The target is ADP-ribosylation factor from Siluroidei.

Target sequence: MGLTISSLFGRLFGKKQMRILMVGLDAAGKTTILYKLKLGEIVTTIPTIGFNVETVEYRNICFTVWDVGGQDKIRPLWRHYFQNTQGLIFVVDSNDRERVAESADELSKMLQEDELRDAVLLVFANKQDLPNAMPVSELTDKLGLQSLRSRTWYVQATCATQGTGLYEGLDWLSNELSKR

Starting binder sequence: SELERITKMIEEALMNGDPDRLREVADMMGEFFDEEEDREIKNDIINLLFDFYFGARYKYDHIDESDKELKEKHKKLIEILEDLLIEVVEEFNQ

Co-folded model of the target and the binder:
Amino acid sequence: MGLTISSLFGRLFGKKQMRILMVGLDAAGKTTILYKLKLGEIVTTIPTIGFNVETVEYRNICFTVWDVGGQDKIRPLWRHYFQNTQGLIFVVDSNDRERVAESADELSKMLQEDELRDAVLLVFANKQDLPNAMPVSELTDKLGLQSLRSRTWYVQATCATQGTGLYEGLDWLSNELSKR
Amino acid sequence: SELERITKMIEEALMNGDPDRLREVADMMGEFFDEEEDREIKNDIINLLFDFYFGARYKYDHIDESDKELKEKHKKLIEILEDLLIEVVEEFNQ
């Protein structure tokens, strides 16, 4: 564990502000991931006009977190927000076989947005520490990732409560964003 | 600046969980947005409002289901932000 968020995104400093969205169904582990990132390095909240409750910023990188799924009357307007997004982190509960099809549907909806066509996709297969969790290969199949033709994507096994896999996934994401 | 002032008022209304106050300030932001001619500033306002909206929605989703009064109050905050976002995005795309 020699990686920090600052080292992962250091070569992105000095470029325009970057937005990375972290999404997934409720209870997938997004809050635990944010908490572990805050404790591990150090992602400090930086006010951008005085409100920053659910956004984590570090040196021009903004992680915005929300739940997908359910009803959302402004979902058609989300595309305006996507215009400034370079990376998408999709968090899935590897142990929730009952909702994996719902996760796949929500991911497919997001990937169909024209404004996200160039965004790099990182999937956190979370809760991999659980004994009955779906293997990464099964999740990859059920999320339909093998059929993506022009999108850069990667699936990282994680256990957010222990922090395992988080920095490895962010390292991959940082390296892919740096190629641009 | 006036944008900074209105933004702090939105933040305060959200922090205090005050839907009546948020509704008043949302109307002020809508008027400011309508009068603003710089499209980059308008775009920044829309992104700021989305940040507020997603933050409020995330907080709502993590309020204990047993605390129904608090959950309903935060639902009203979300609805006000949704209405404001619909208004400003529709105007922006005209």

All structures and binding outcomes described here are computed predictions, not measurements.

## Variant 1: R57K

On binder helix 3, R57 forms a salt bridge with target D72 and a hydrogen bond to the backbone of target D67. If R57K is made, binding is predicted to be comparable. The lysine only grazes D72, so the arginine's bonds appear dispensable here. The starting design remains the best so far.

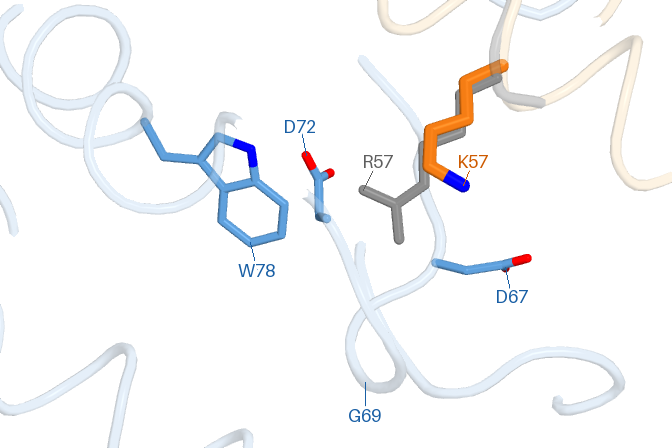
R57K near target D67, D72 and W78, with the old side chain gray, the new one orange and target residues blue. Throughout, dashed lines are the polar contacts of just the one model drawn; the discussion ignores those that don't recur across predictions.

## Variant 2: V89R

V89, on binder helix 4, rests against target L77. As a result of V89R, predicted affinity decreases. No reliable pose emerges, perhaps because a long, charged side chain is a poor partner for leucine. Valine stays.

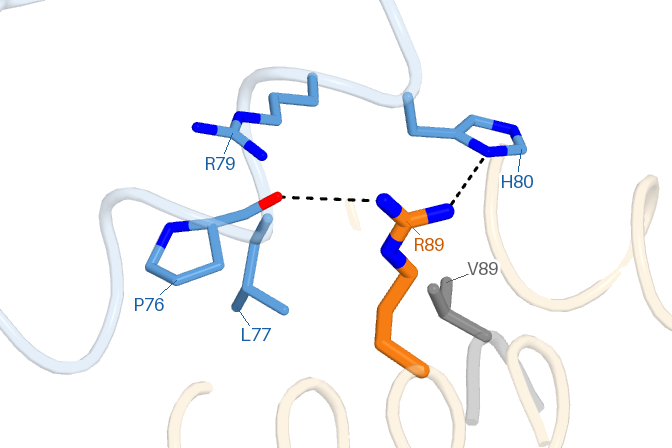
V89R beside target L77, R79 and H80.

## Variant 3: I86L

Binder I86, also on helix 4, packs against target I74 and L77. With I86L, the binder is expected to rank below the best design so far. Its placement becomes uncertain. Since both side chains are hydrophobic and equal in size, the position of the branch probably matters.

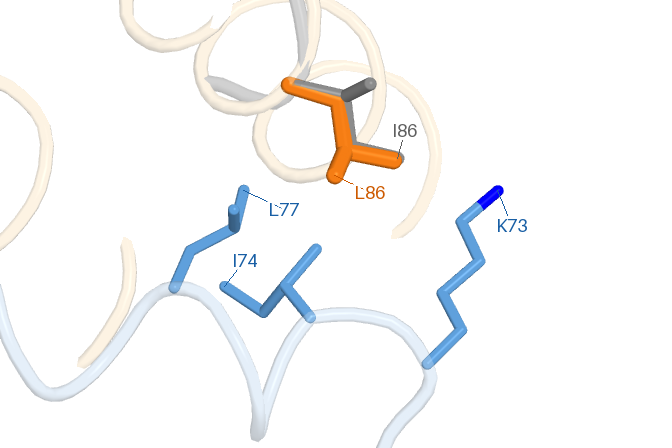
I86L laid onto the earlier design's pose, with target K73, I74 and L77.

## Variant 4: H62R

H62, on binder helix 3, forms a hydrogen bond with target T31. If H62R is made, binding is predicted to be better. The arginine trades that bond for a salt bridge with target D67, and may also ease repulsion between D67 and binder D61. This seems to outweigh losses elsewhere, including the contacts of binder N43 and I46 with target H80. H62R is carried forward.

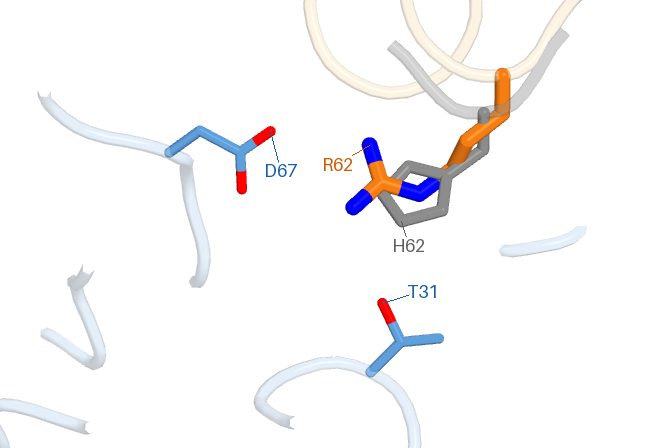
H62R with target T31 and D67.

## Variant 5: K59E

K59, on binder helix 3, has no lasting contact with the target. As a result of K59E, computed affinity falls. The glutamate lies against target F51, where an aromatic ring probably offers little compensation for drawing a carboxylate away from water. Lysine is retained.

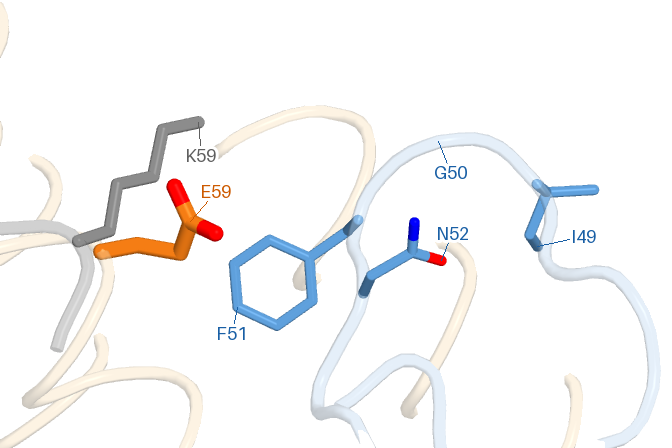
K59E near target I49, G50, F51 and N52.

## Variant 6: N47M

N47, on binder helix 3, only brushes target R19, H80 and Y81. With N47M, the binder is predicted to rank above the best design so far. Methionine packs against R19 and Y81, and its flexible, nonpolar chain plausibly fills space that asparagine leaves open. The pose shifts, restoring the contacts of binder N43 and I46 with target H80, although binder D51 loses its salt bridge to R19. N47M is kept alongside H62R.

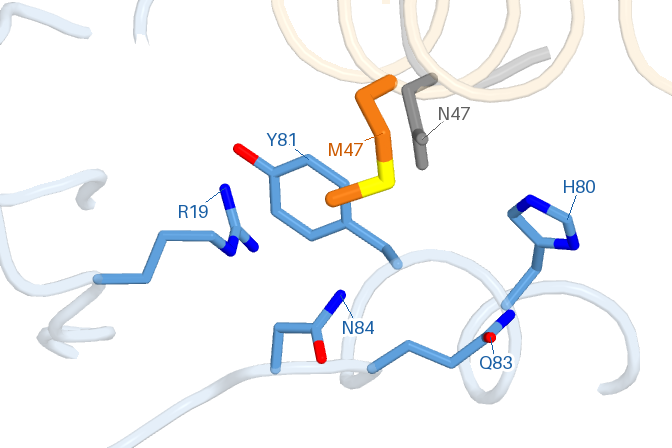
N47M among target R19, H80 and Y81.

## Variant 7: D44E

D44, on binder helix 3, makes marginal contact with target R11. If D44E is made, binding is expected to be similar. The glutamate finds no steady partner, suggesting that this position contributes little with either acid. The substitution is not kept.

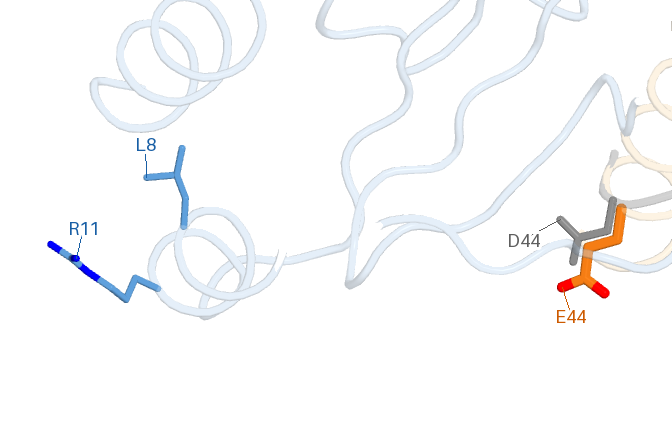
D44E with target L8 and R11.

## Variant 8: F54P

F54, on binder helix 3, sits against the aromatic target residues W66, W78 and Y81. As a result of F54P, predicted affinity drops sharply. In a shifted pose, proline touches target E54, T64 and W66, leaving W78 and Y81. Losing the aromatic ring probably costs packing, and proline may also distort the helix.

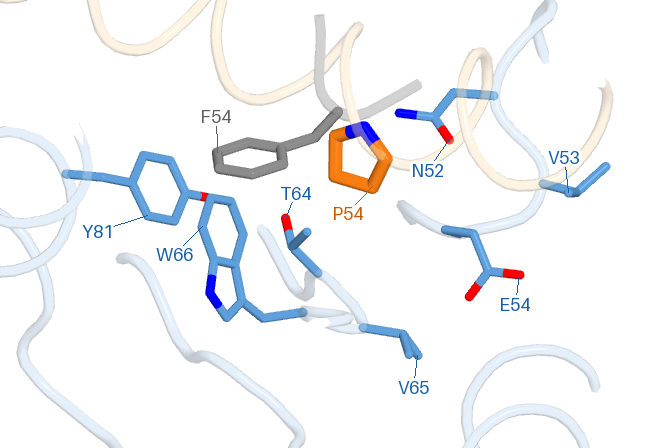
F54P with target E54, T64, W66 and Y81.

## Variant 9: F50M

One helical turn away, binder F50 contacts target L77, W78 and Y81. With F50M, the binder is expected to rank far below the best design so far. No dependable pose is found. A flexible methionine presumably cannot replace the broad, rigid face of the ring.

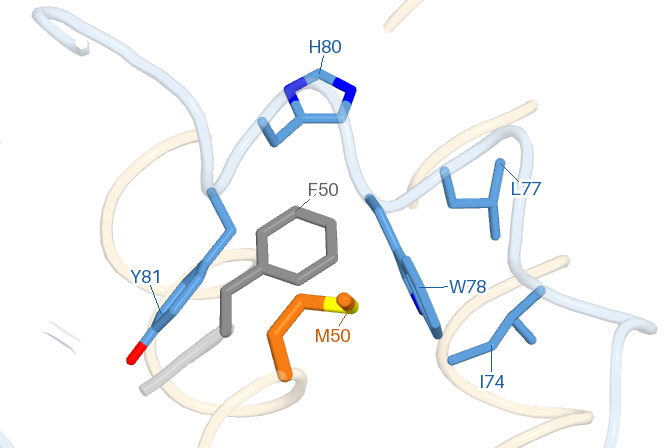
F50M among target L77, W78, H80 and Y81.

## Variant 10: F54M

This substitution puts methionine where binder F54 meets target W66, W78 and Y81. If F54M is made, binding is predicted to be much poorer. The complex cannot be modelled with confidence. Methionine suits helices well, so the result points to a need for the ring itself, beyond an intact helix.

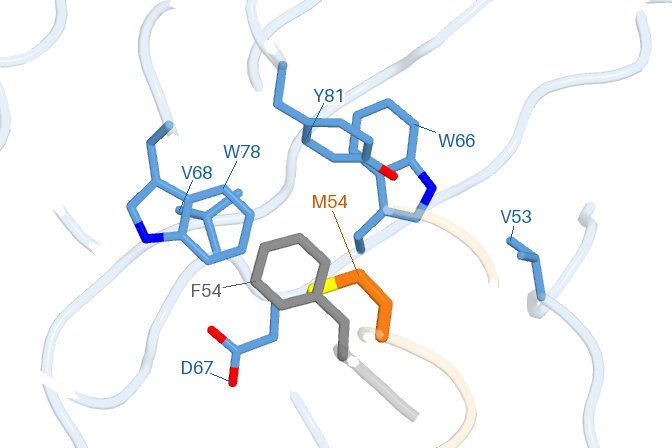
F54M near target W66, W78 and Y81.

## Variant 11: A56V

A56, on binder helix 3, scarcely reaches F51 in a target loop. As a result of A56V, predicted affinity increases. Valine packs against F51, its extra methyl groups probably closing a hydrophobic gap, while binder E4 loses contact with target F9. A56V joins N47M+H62R in the best design so far.

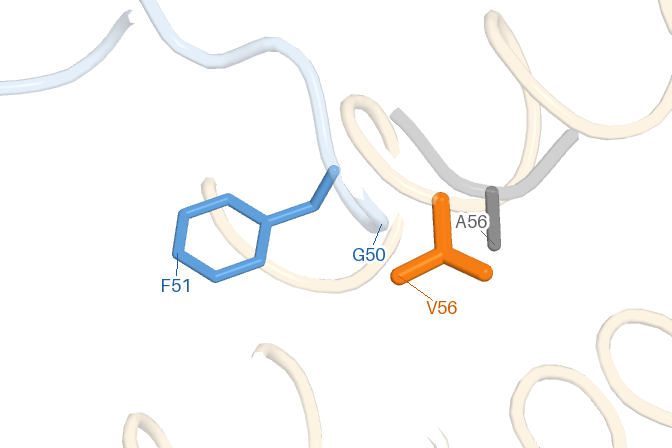
A56V beside target G50 and F51.

## Variant 12: D51Y

D51, on binder helix 3, both touches target Y81 and forms a hydrogen bond with it. With D51Y, the binder is predicted to rank far below the best design so far. There is no trustworthy pose to inspect, but the bulky ring may crowd the interface while removing a well-placed hydrogen bond acceptor.

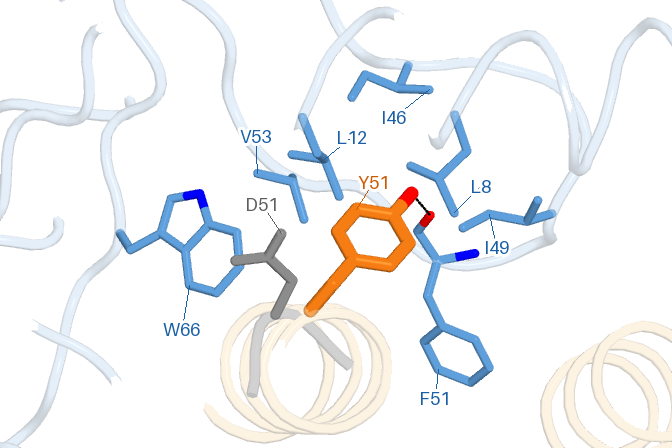
D51Y with target I49, F51, V53 and W66.

## Variant 13: I46Q

I46, on binder helix 3, leans on target H80. If I46Q is made, binding is expected to be much weaker. Glutamine makes no stable contact and the pose moves, breaking hydrogen bonds from binder N43 to target H80 and from binder R57 and Y58 to the target backbone. The isoleucine's nonpolar contact may help hold the helix in place.

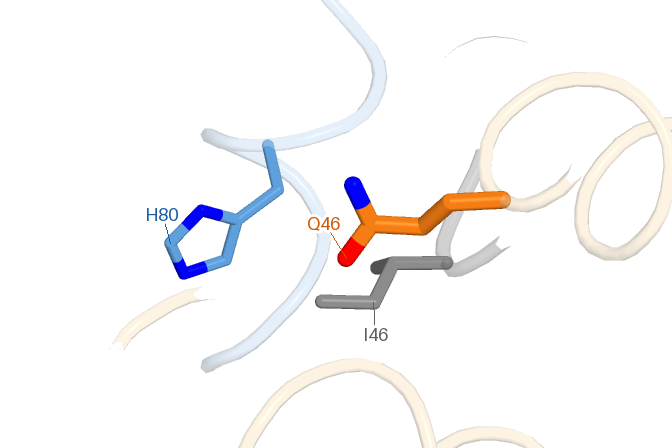
I46Q next to target H80.

## Variant 14: F54Y

Here a hydroxyl is added to binder F54, whose ring contacts target W66, W78 and Y81. As a result of F54Y, computed affinity decreases greatly. Tyrosine packs against target W66 and I74 and forms hydrogen bonds with D72 and W78, but binder R57 and Y58 lose their bonds to the target backbone. Accommodating the hydroxyl apparently costs more than its new bonds return.

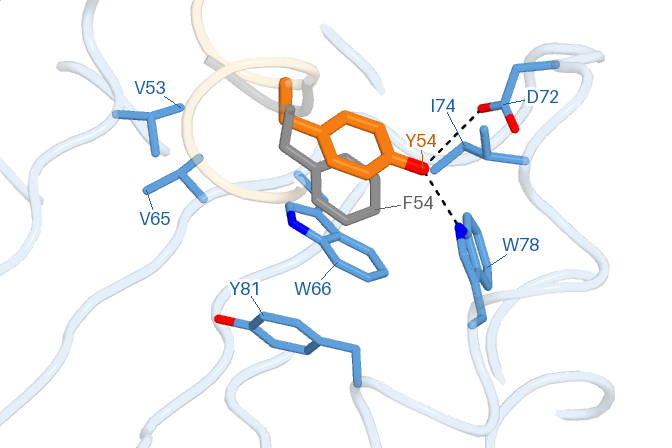
F54Y among target W66, D72, I74 and W78.

## Variant 15: M47V

Binder M47 now lies against target R19 and Y81. With M47V, the binder is expected to rank far below the best design so far. Valine touches only Y81, and in the altered pose binder F54 leaves target W78 and binder Y53 loses its hydrogen bond to target D72. The short, branched side chain probably lacks the necessary reach.

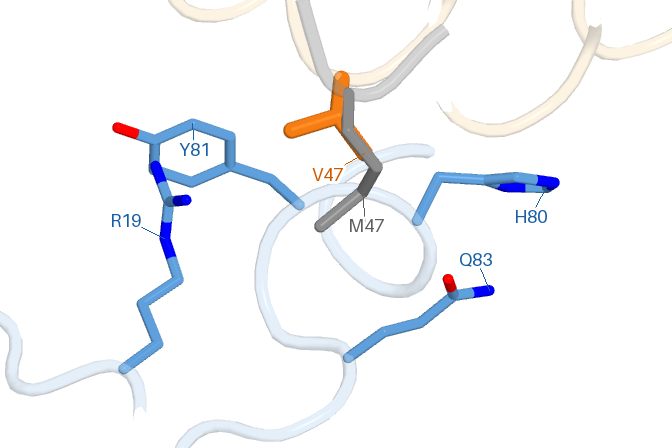
M47V with target R19, H80 and Y81.

## Variant 16: M47Y

Tyrosine replaces the same binder methionine, which spans target R19 and Y81. If M47Y is made, binding is predicted to be far poorer. Again the pose changes, and the new residue keeps Y81 but loses R19. Since smaller and larger replacements both lose ground, methionine's slim, flexible shape seems to be what fits.

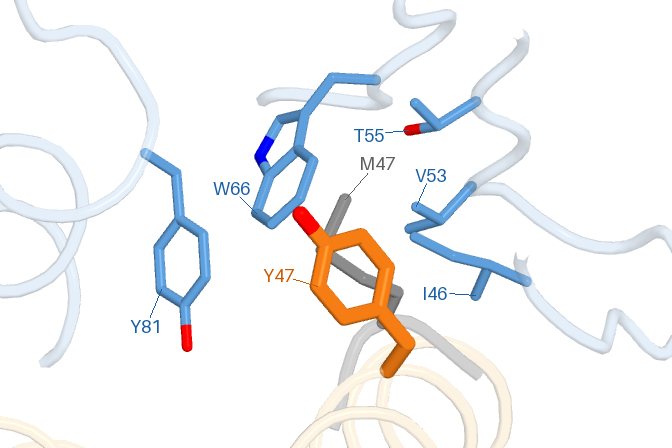
M47Y with the old binder laid onto the new pose, showing target V53, W66 and Y81.

## Variant 17: F50Y

In the best design so far, binder F50 contacts target L77, H80 and Y81. As a result of F50Y, predicted affinity falls steeply. The variant has no well-defined pose. The ring is preserved, so the likely difficulty is a hydroxyl without enough room or a polar partner.

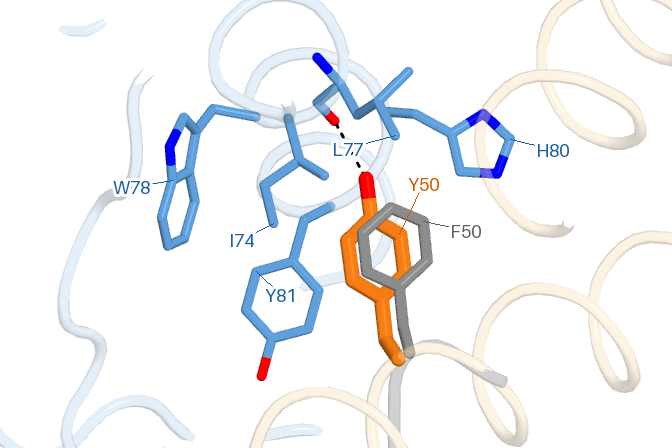
F50Y near target L77, W78, H80 and Y81.

## Variant 18: V89I

This substitution adds a carbon to binder V89, which touches target L77. With V89I, the binder is predicted to rank alongside the best design so far. Isoleucine keeps the same contact, suggesting that the site accepts a little more hydrophobic bulk, though not arginine. Valine is retained.

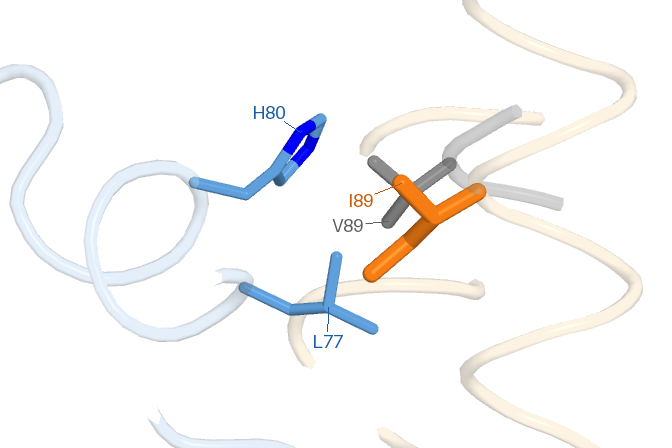
V89I beside target L77 and H80.

## The best design and what the target favors

The best design overall is N47M+A56V+H62R, which is predicted to bind far better than the starting design.

Final binder sequence: SELERITKMIEEALMNGDPDRLREVADMMGEFFDEEEDREIKNDIIMLLFDFYFGVRYKYDRIDESDKELKEKHKKLIEILEDLLIEVVEEFNQ

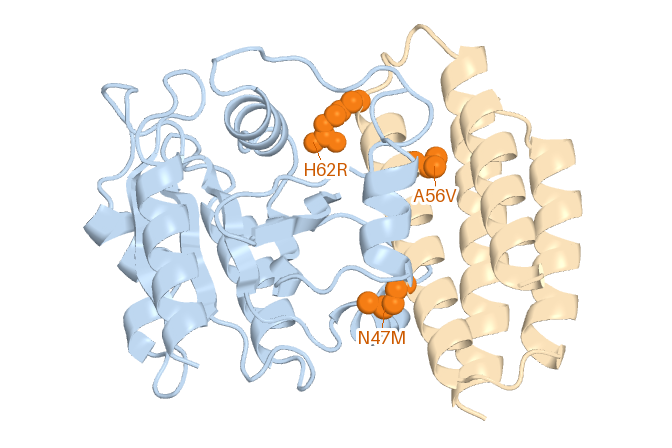
The final complex, with the target pale blue, the binder pale orange and the side chains that differ from the start as orange spheres.

The predictions favor an interface built on binder helix 3, with phenylalanines at 50 and 54 covering target W66, L77, W78, H80 and Y81. Around them, they favor isoleucine at 46 against target H80, methionine at 47 across target R19 and Y81, aspartate at 51 bonded to Y81, and valine at 56 against target F51. Arginine at 62 complements target D67. On binder helix 4, isoleucine at 86 and either valine or isoleucine at 89 suit the hydrophobic surface around target L77.

Conservative exchanges appear tolerated at binder positions 44 and 57. The predictions argue against methionine or tyrosine at 50 and 54, proline at 54, valine or tyrosine at 47, tyrosine at 51 and leucine at 86. They also disfavor glutamine at 46, glutamate at 59 and arginine at 89, all polar side chains near target rings or hydrophobic groups.